Student: The site on this YlxR family protein from Eubacteriales mixes greasy helical side chains with charged ones, next to a strand and loops. How can an antibody Fv cover the greasy parts while satisfying the polar groups?

The target sequence: MTLRQVPQRTCVGCRGTFPQKQLLRIAAKGPGGVSLDLTQKMPGRGAYLCYSEECLEKAKKRQSLQRALRCPLPEIIWIEIDQAVKSAHKREE

The starting design: VH: EVQLVESGGGLVQPGGSLRLSCAASGFTLDDGFIHWVRQAPGKGLEWVASILTYRDFSYYADSVKGRFTISADTSKNTAYLQMNSLRAEDTAVYYCARYVFLGSPSGGYGLDYWGQGTLVTVSS VL: DIQMTQSPSSLSASVGDRVTITCRASQSVSNYLAWYQQKPGKAPKLLIYSASTLQSGVPSRFSGSRSGTDFTLTISSLQPEDFATYYCQQYAYIPLTFGQGTKVEIK

A model of the two together, with the target as the first chain:
Amino acid sequence: MTLRQVPQRTCVGCRGTFPQKQLLRIAAKGPGGVSLDLTQKMPGRGAYLCYSEECLEKAKKRQSLQRALRCPLPEIIWIEIDQAVKSAHKREE
Amino acid sequence: EVQLVESGGGLVQPGGSLRLSCAASGFTLDDGFIHWVRQAPGKGLEWVASILTYRDFSYYADSVKGRFTISADTSKNTAYLQMNSLRAEDTAVYYCARYVFLGSPSGGYGLDYWGQGTLVTVSS
Amino acid sequence: DIQMTQSPSSLSASVGDRVTITCRASQSVSNYLAWYQQKPGKAPKLLIYSASTLQSGVPSRFSGSRSGTDFTLTISSLQPEDFATYYCQQYAYIPLTFGQGTKVEIK
């Protein structure tokens, strides 16, 4: 029996490993090209975060997203990440 | 259809107060920002204040901090701008506009929908 | 605060002309830049977001591009309905800031 490989990624907050599609992807497409990637398909360097307020706070405190993406993150990206985490919890409830 | 309608503008003396309303329809206010942007006669666009309705956090331009308060009532799907201690330089058409985040199912980026504007005139 | 320097302040052009408007941010705003069109007595209308993405319903003669902190709005063939004032706006940081506007007038 051949098991299908599922892409795995590490959350920059909790350092846990999960299927890529379970994580929020932030993509950096060269200098100054940072955005949220809800499609999981945008080109460029990716960083991954659980849809979890705890993981978001850990990533902020440790500057984990900036290090993984190798660029500074604009303020709007942090606000968008927070909204994405909150919206996922609201839908799950 | 998405629509924003401002109201509450008018003529007021310096030092007076007005409360502007921004009534939203065709979407709910829980998906990002409502912004207030003003335009003095013959001048460009100036951001005034924003509210992130989901979290009830507010942001203000330095020129209005301490005098203006932005708020929202999600049960009425309406945002408000309370303007106190008005000055002549506050004379403008006031627009409300929406910004919906990438993470929202409703989509949209930039300020995709604007109201028609409401005129505030501060004059003796 | 991020200053958005827009040029020119005005221009005159004929129907069919290619029009280019530029906007420079005082620091990086990523791709978080929008272009608006405003006609007299009307609210601004979103044309371009994310520096180069065309808003739904906007004609394909409009395009946006970015080079570092320099942004360009291009109208490939000016139409009578395109005579208006155009604004760039960054939304990467609060406070949100607009360019001063470019009035496009008929020659």
């Amino acid at each position: 029996m051949t098991l299908r490989q599922v892409p795995q990624r590490t959350c920059v907050g909790c350092r846990g490993t999960f299927p890529q599609k379970q994580l929020l992807r932030i993509a950096a497409k060269g200098p100054g090209g940072v955005s949220l990637d809800l499609t999981q398909k945008m080109p460029g360097r990716g960083a991954y975060l659980c849809y979890s307020e705890e993981c978001l706070e850990k990533a902020k405190k440790r500057q984990s997203l900036q290090r993984a993406l190798r660029c500074p993150l604009p303020e709007i990206i942090w606000i968008e990440i927070d909204q994405a985490v909150k919206s996922a919890h609201k839908r799950e409830e | 259809e998405v629509q924003l309608v401002e109201s509450g503008g008018g003529l007021v003396q310096p030092g007076g107060s007005l409360r502007l309303s921004c009534a939203a329809s065709g979407f709910t206010l829980d998906d990002g920002f409502i912004h207030w942007v003003r335009q003095a006669p013959g001048k460009g666009l100036e951001w005034v204040a924003s509210i992130l309705t989901y979290r009830d956090f507010s942001y203000y331009a330095d020129s209005v901090k301490g005098r203006f308060t932005i708020s929202a009532d999600t049960s009425k799907n309406t945002a408000y701008l309370q303007m106190n201690s008005l000055r002549a330089e506050d004379t403008a058409v006031y627009y409300c506009a929406r910004y919906v985040f990438l993470g929202s199912p409703s989509g949209g980026y930039g300020l995709d929908y604007w109201g028609q504007g409401t005129l505030v005139t501060v004059s003796s | 605060d991020i200053q958005m320097t827009q040029s020119p302040s005005s221009l005159s052009a004929s129907v069919g002309d290619r029009v280019t408007i530029t906007c420079r941010a005082s620091q990086s705003v990523s791709n978080y830049l929008a272009w608006y069109q405003q006609k007299p007595g009307k609210a601004p209308k979103l044309l371009i977001y994310s520096a180069s993405t065309l808003q739904s319903g906007v004609p394909s003669r409009f395009s946006g591009s970015r080079s570092g902190t320099d942004f360009t709005l291009t109208i490939s063939s000016l139409q009578p309905e395109d005579f208006a004032t155009y604004y760039c706006q960054q939304y990467a940081y609060i406070p949100l800031t607009f360019g001063q506007g470019t009035k496009v007038e008929i020659k």

Tutor: Substitutions let us probe that. All structures here are modelled, and their effects on binding are predictions, not measurements. Numbering runs sequentially along each chain. Binder residues carry VH or VL, and unprefixed residues are the target's.

Student: VL Y32, in CDR-L1, lies against I76 and I77 and hydrogen-bonds to E80. Before I put VL Y32N on the order sheet, does it hurt binding?

Tutor: Yes, predicted binding suffers badly, and no reliable pose emerges. Asparagine is probably too short and polar to cover the isoleucines and reach E80.

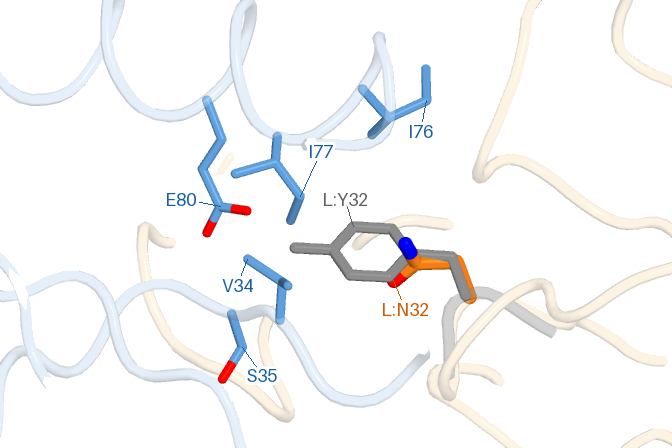
VL Y32N near V34, S35, I76, I77 and E80, with the old side chain gray, the new one orange and target residues blue. In every panel, a dashed line is a polar contact in that particular model; the description keeps to bonds found in a majority of the models.

Student: VH L52, in CDR-H2, only grazes I79 and Q83. Is the VH L52Y variant predicted to strengthen or weaken binding?

Tutor: To strengthen it greatly, and it becomes the working design. Tyrosine rests against I79, D82 and Q83 and hydrogen-bonds to the last two, while VH D31 gains a salt bridge to K86. A ring with a polar tip seems to suit this mixed surface.

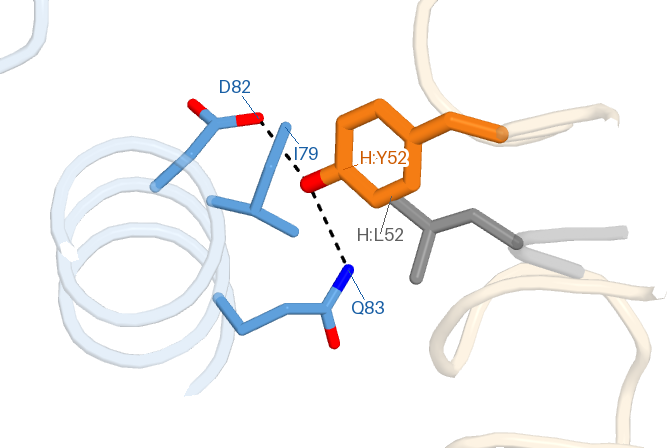
VH L52Y beside I79, D82 and Q83.

Student: VL Y32 now touches P74, I76, I77 and E80, still with its hydrogen bond. Claim: VL Y32M binds better than the working design. Agree or disagree?

Tutor: Disagree; it is predicted to bind worse. Methionine keeps the nonpolar contacts but loses E80, suggesting that greasy bulk is not enough.

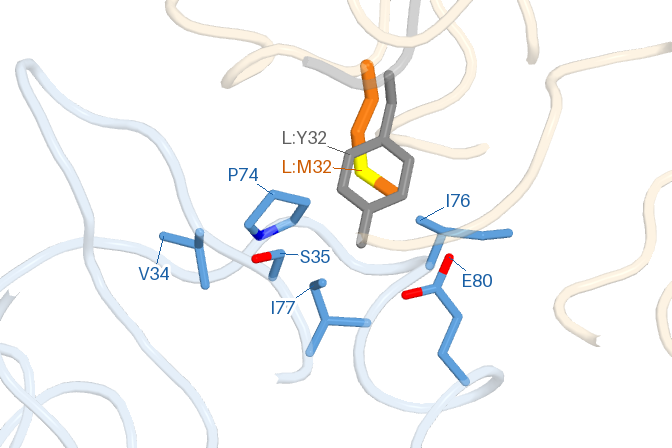
VL Y32M among V34, S35, P74, I76, I77 and E80.

Student: VH R55, in CDR-H2, forms salt bridges with E53 and D82, and VH S104, in CDR-H3, brushes L38. How would you describe the impact of VH R55E with VH S104P?

Tutor: Strongly negative, most likely, with no dependable pose predicted. Glutamate could repel those acids, and proline could distort the loop, but their effects cannot be separated.

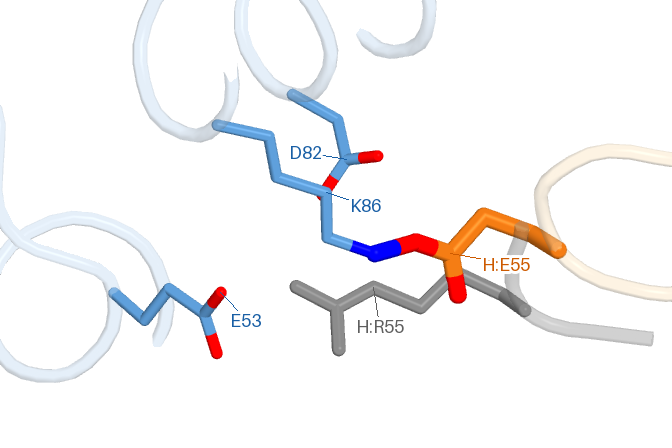
VH R55E with E53, D82 and K86.

Student: VL S30, in CDR-L1, hydrogen-bonds to the backbone of the target's G32 and V34. What consequence does VL S30G have?

Tutor: Essentially none for predicted binding, and we keep serine. Glycine bonds to G32 through its own backbone, so the hydroxyl looks dispensable.

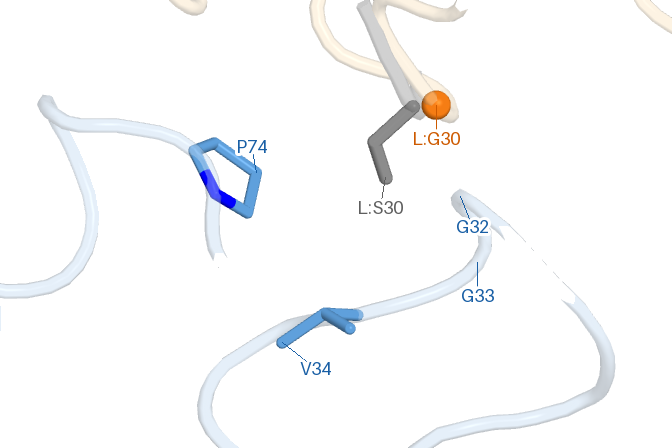
VL S30G near the target's G32, G33, V34 and P74.

Student: The backbone of VH D30, in CDR-H1, bonds to Q83 and K86. VH F101, in CDR-H3, contacts L36, L38, E80, Q83 and A84. Does VH D30R with VH F101M render the binder less effective?

Tutor: Yes, far less, by prediction. The pose shifts, arginine finds no lasting partner, methionine retains only E80, and VH Y52 loses its hydrogen bonds. Losing the broad ring or placing positive charge near K86 could each contribute.

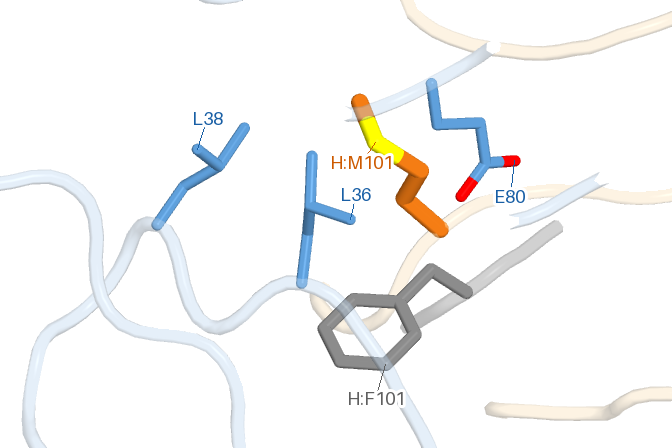
VH F101M with L36, L38 and E80, the old binder overlaid on the new pose.

Student: Back to VL Y32, with its nonpolar contacts and its bond to E80. Would ordering VL Y32L cost us binding?

Tutor: Yes, predicted binding drops. Leucine touches P74 and I76 but not I77 or E80. Like methionine, it has no hydroxyl to offer the carboxylate, which may explain both results.

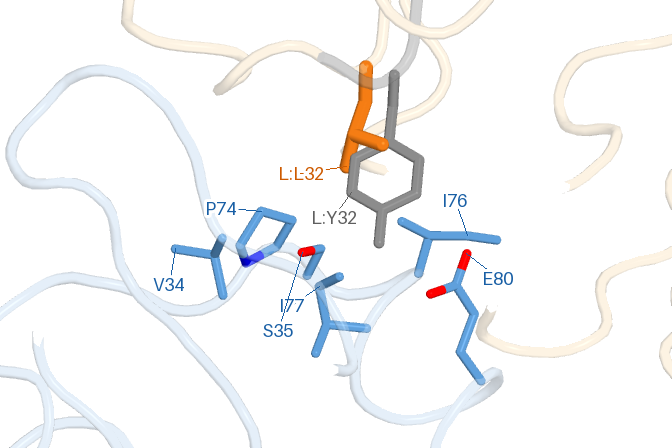
VL Y32L among V34, S35, P74, I76, I77 and E80.

Student: VH D31, in CDR-H1, has that salt bridge to K86. Is VH D31T predicted to strengthen or weaken binding?

Tutor: Neither; predicted binding stays about the same, so aspartate remains. Threonine merely skims Q83 and K86. The bridge apparently adds little, perhaps because water competes for both charges.

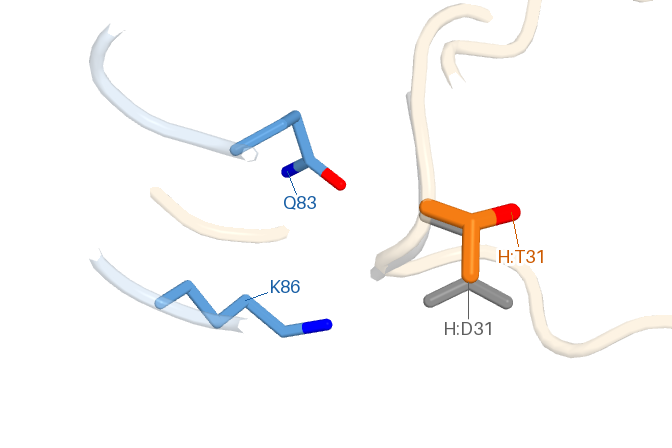
VH D31T beside Q83 and K86.

Student: In CDR-H3, VH P105 lightly touches L36 through T39, and VH S106 grazes S35 and L36. Claim: VH P105I with VH S106V makes a better binder.

Tutor: Disagree; it is predicted to be about equal, and is not kept. Isoleucine settles against T39, while valine makes no consistent contact. The added nonpolar surface probably finds little to bury against.

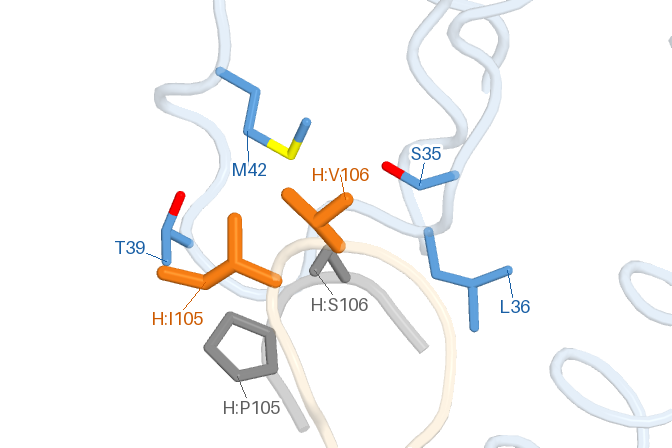
VH P105I and VH S106V near S35, L36, T39 and M42.

Student: VH D31 pairs with K86, and VL Y93, in CDR-L3, lies against P74 and E75. What is the impact of VH D31R with VL Y93F?

Tutor: Very negative, the prediction says, and the binder adopts a different pose. Arginine just brushes L38, and phenylalanine hardly reaches E75. Since threonine is tolerated at VH 31, the lost bridge alone seems insufficient. Repulsion from K86 or the missing hydroxyl may matter.

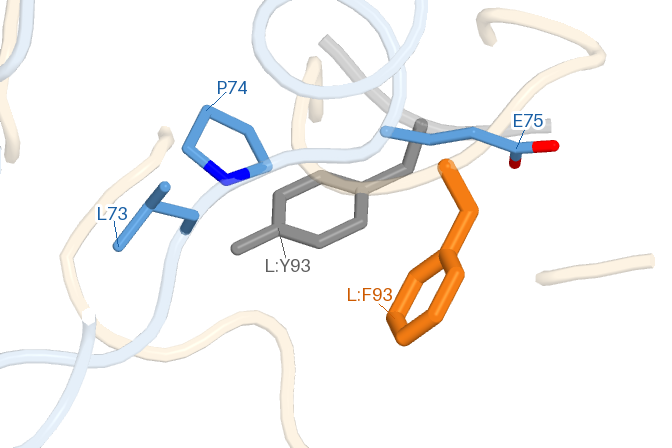
VL Y93F with L73, P74 and E75.

Student: VH G32, in CDR-H1, has only a glancing contact with Q83. What does VH G32M do to binding?

Tutor: Predicted binding becomes weaker. Methionine gains no stable target contact, and VH D30 loses its backbone bonds to Q83 and K86. A side chain here may disturb the loop's shape.

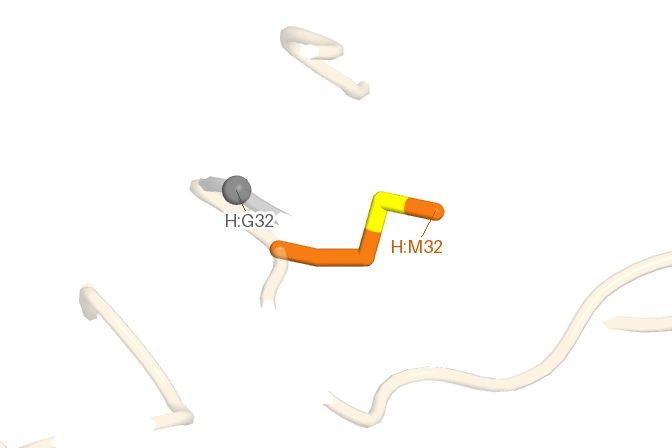
VH G32M, with no target residue close enough to draw.

Student: VH Y109, in CDR-H3, has no persistent target contact, and VL I94, in CDR-L3, bonds to E75 through its backbone. Does VH Y109R with VL I94F make the binder less effective?

Tutor: No, it is predicted to be more effective, and this becomes the working design. Arginine also stays off the target, and phenylalanine keeps the backbone bond. Elsewhere, VH F101 gains I79 but loses A84, and VH L102 gains Q83 and A84. The effect may be indirect; the contacts do not show which substitution is responsible.

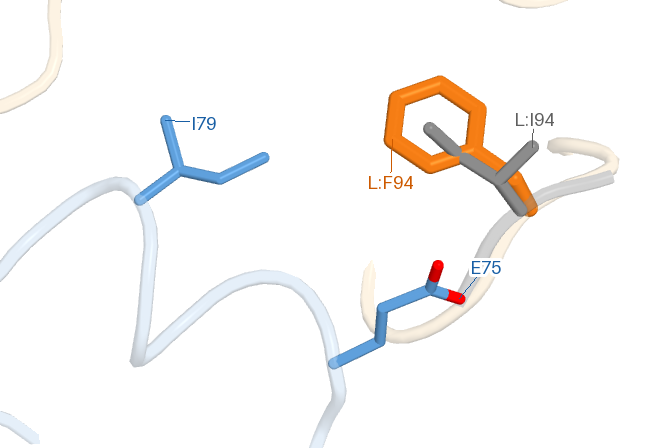
VL I94F beside E75 and I79.

Student: VL Y32 now covers P74 and I76 and bonds to E80, while VL F94 has its backbone bond to E75. Before I order VL Y32W with VL F94Y, do they hurt binding?

Tutor: Yes, predicted binding falls sharply. Tryptophan touches I76 and I77 but bonds to the V34 backbone instead of E80. The new tyrosine keeps the backbone bond and lies against E75 and I79, and VH R55 ends up near the like-charged K86. Losing E80 fits the other VL 32 variants, though either substitution could contribute.

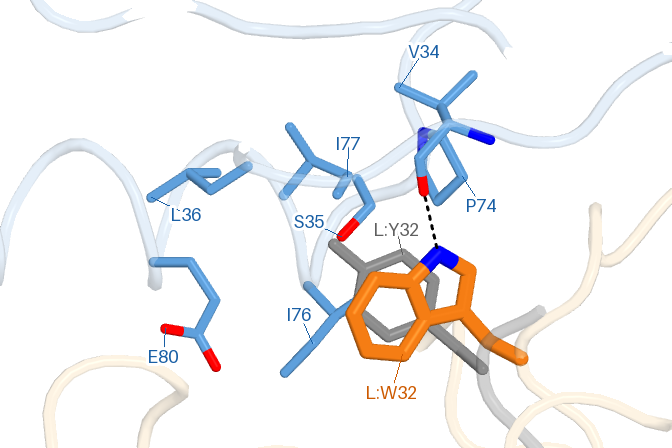
VL Y32W among V34, S35, L36, P74, I76, I77 and E80.

Student: VH D30 makes backbone bonds to Q83 and K86, and VH D31 pairs with K86. Is VH D30N with VH D31G predicted to strengthen or weaken binding?

Tutor: To weaken it. Asparagine has no steady partner, and glycine offers a backbone bond to Q83 in place of the salt bridge. Removing both acids, or making the loop more flexible, may loosen its hold on the helix.

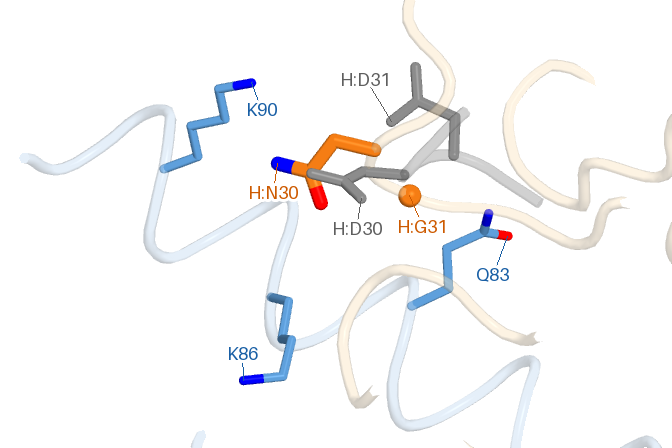
VH D30N and VH D31G near Q83, K86 and K90.

Student: VH L102, in CDR-H3, rests on Q83 and A84. Claim: VH L102P binds better than the working design.

Tutor: Disagree; the prediction is about equal, so leucine stays. Proline contacts L36 and E80 instead, and other contacts rearrange. The gains and losses seem to cancel.

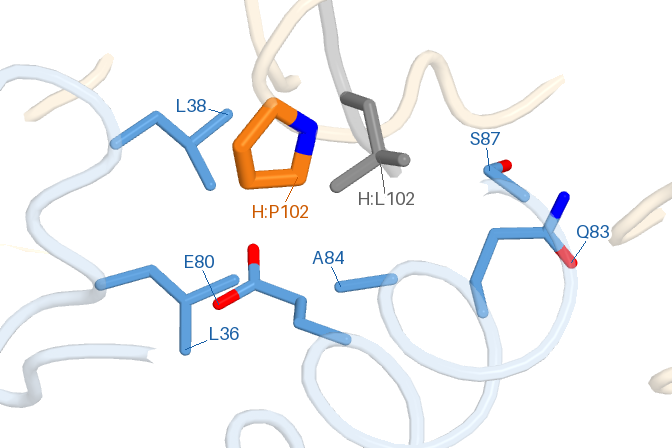
VH L102P with L36, L38, E80, Q83, A84 and S87.

Student: VL S30 still bonds to the backbone of the target's G32 and V34. How would you describe the impact of VL S30D?

Tutor: Negligible, most likely, for predicted binding, and serine stays. Aspartate bonds to the G33 and V34 backbone and touches G32 and P74. As with glycine, a different small residue seems able to meet this backbone.

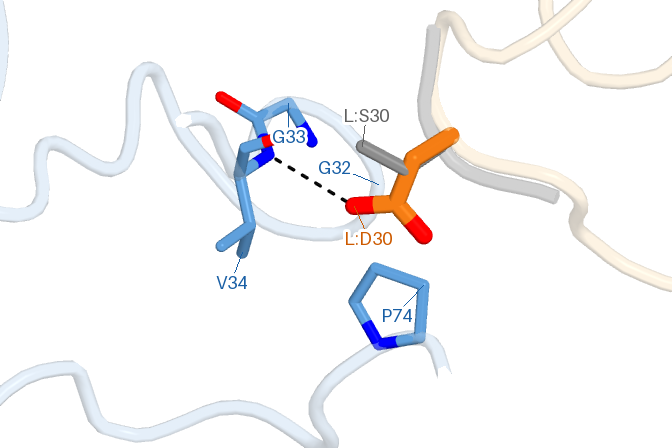
VL S30D near the target's G32, G33, V34 and P74.

Student: Which design comes out best overall?

Tutor: The one carrying VH L52Y, VH Y109R and VL I94F. It has a confidently modelled interface and is predicted to bind far better than the start.

Its sequence: VH: EVQLVESGGGLVQPGGSLRLSCAASGFTLDDGFIHWVRQAPGKGLEWVASIYTYRDFSYYADSVKGRFTISADTSKNTAYLQMNSLRAEDTAVYYCARYVFLGSPSGGRGLDYWGQGTLVTVSS VL: DIQMTQSPSSLSASVGDRVTITCRASQSVSNYLAWYQQKPGKAPKLLIYSASTLQSGVPSRFSGSRSGTDFTLTISSLQPEDFATYYCQQYAYFPLTFGQGTKVEIK

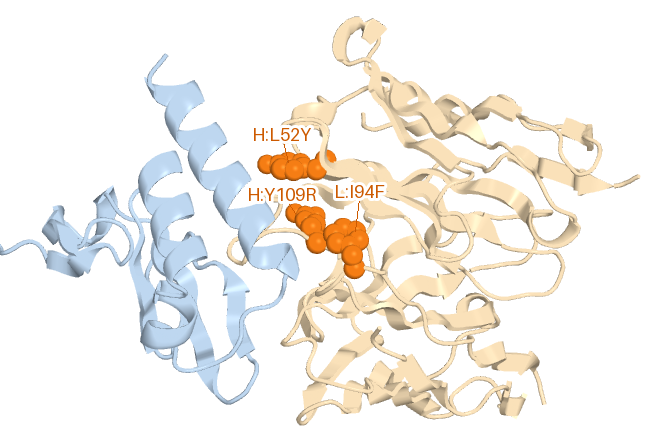
The whole final complex, with the target pale blue, the binder pale orange and side chains that differ from the start as orange spheres.

Student: So what does this target want from a binder?

Tutor: The predictions favor tyrosines that cover nonpolar parts of the helix while bonding to its polar groups: VL Y32 at I76 and E80, and VH Y52 at I79, D82 and Q83. Those have the clearest support. They also favor keeping glycine at VH 32, and carrying VH R109 and VL F94 together.

Around these, the modelled interface uses VH R55 against E53 and D82, the rings of VH F101 and VL Y93, and CDR-H1 and CDR-L3 backbone bonds, though no variant isolates their value. VL 30 and VH 31, 102, 105 and 106 tolerate some change. The predictions argue against replacing VL Y32, and, less firmly because the substitutions come in pairs, against an acid at VH 55, arginine at VH 30 or 31, or removing both of those aspartates.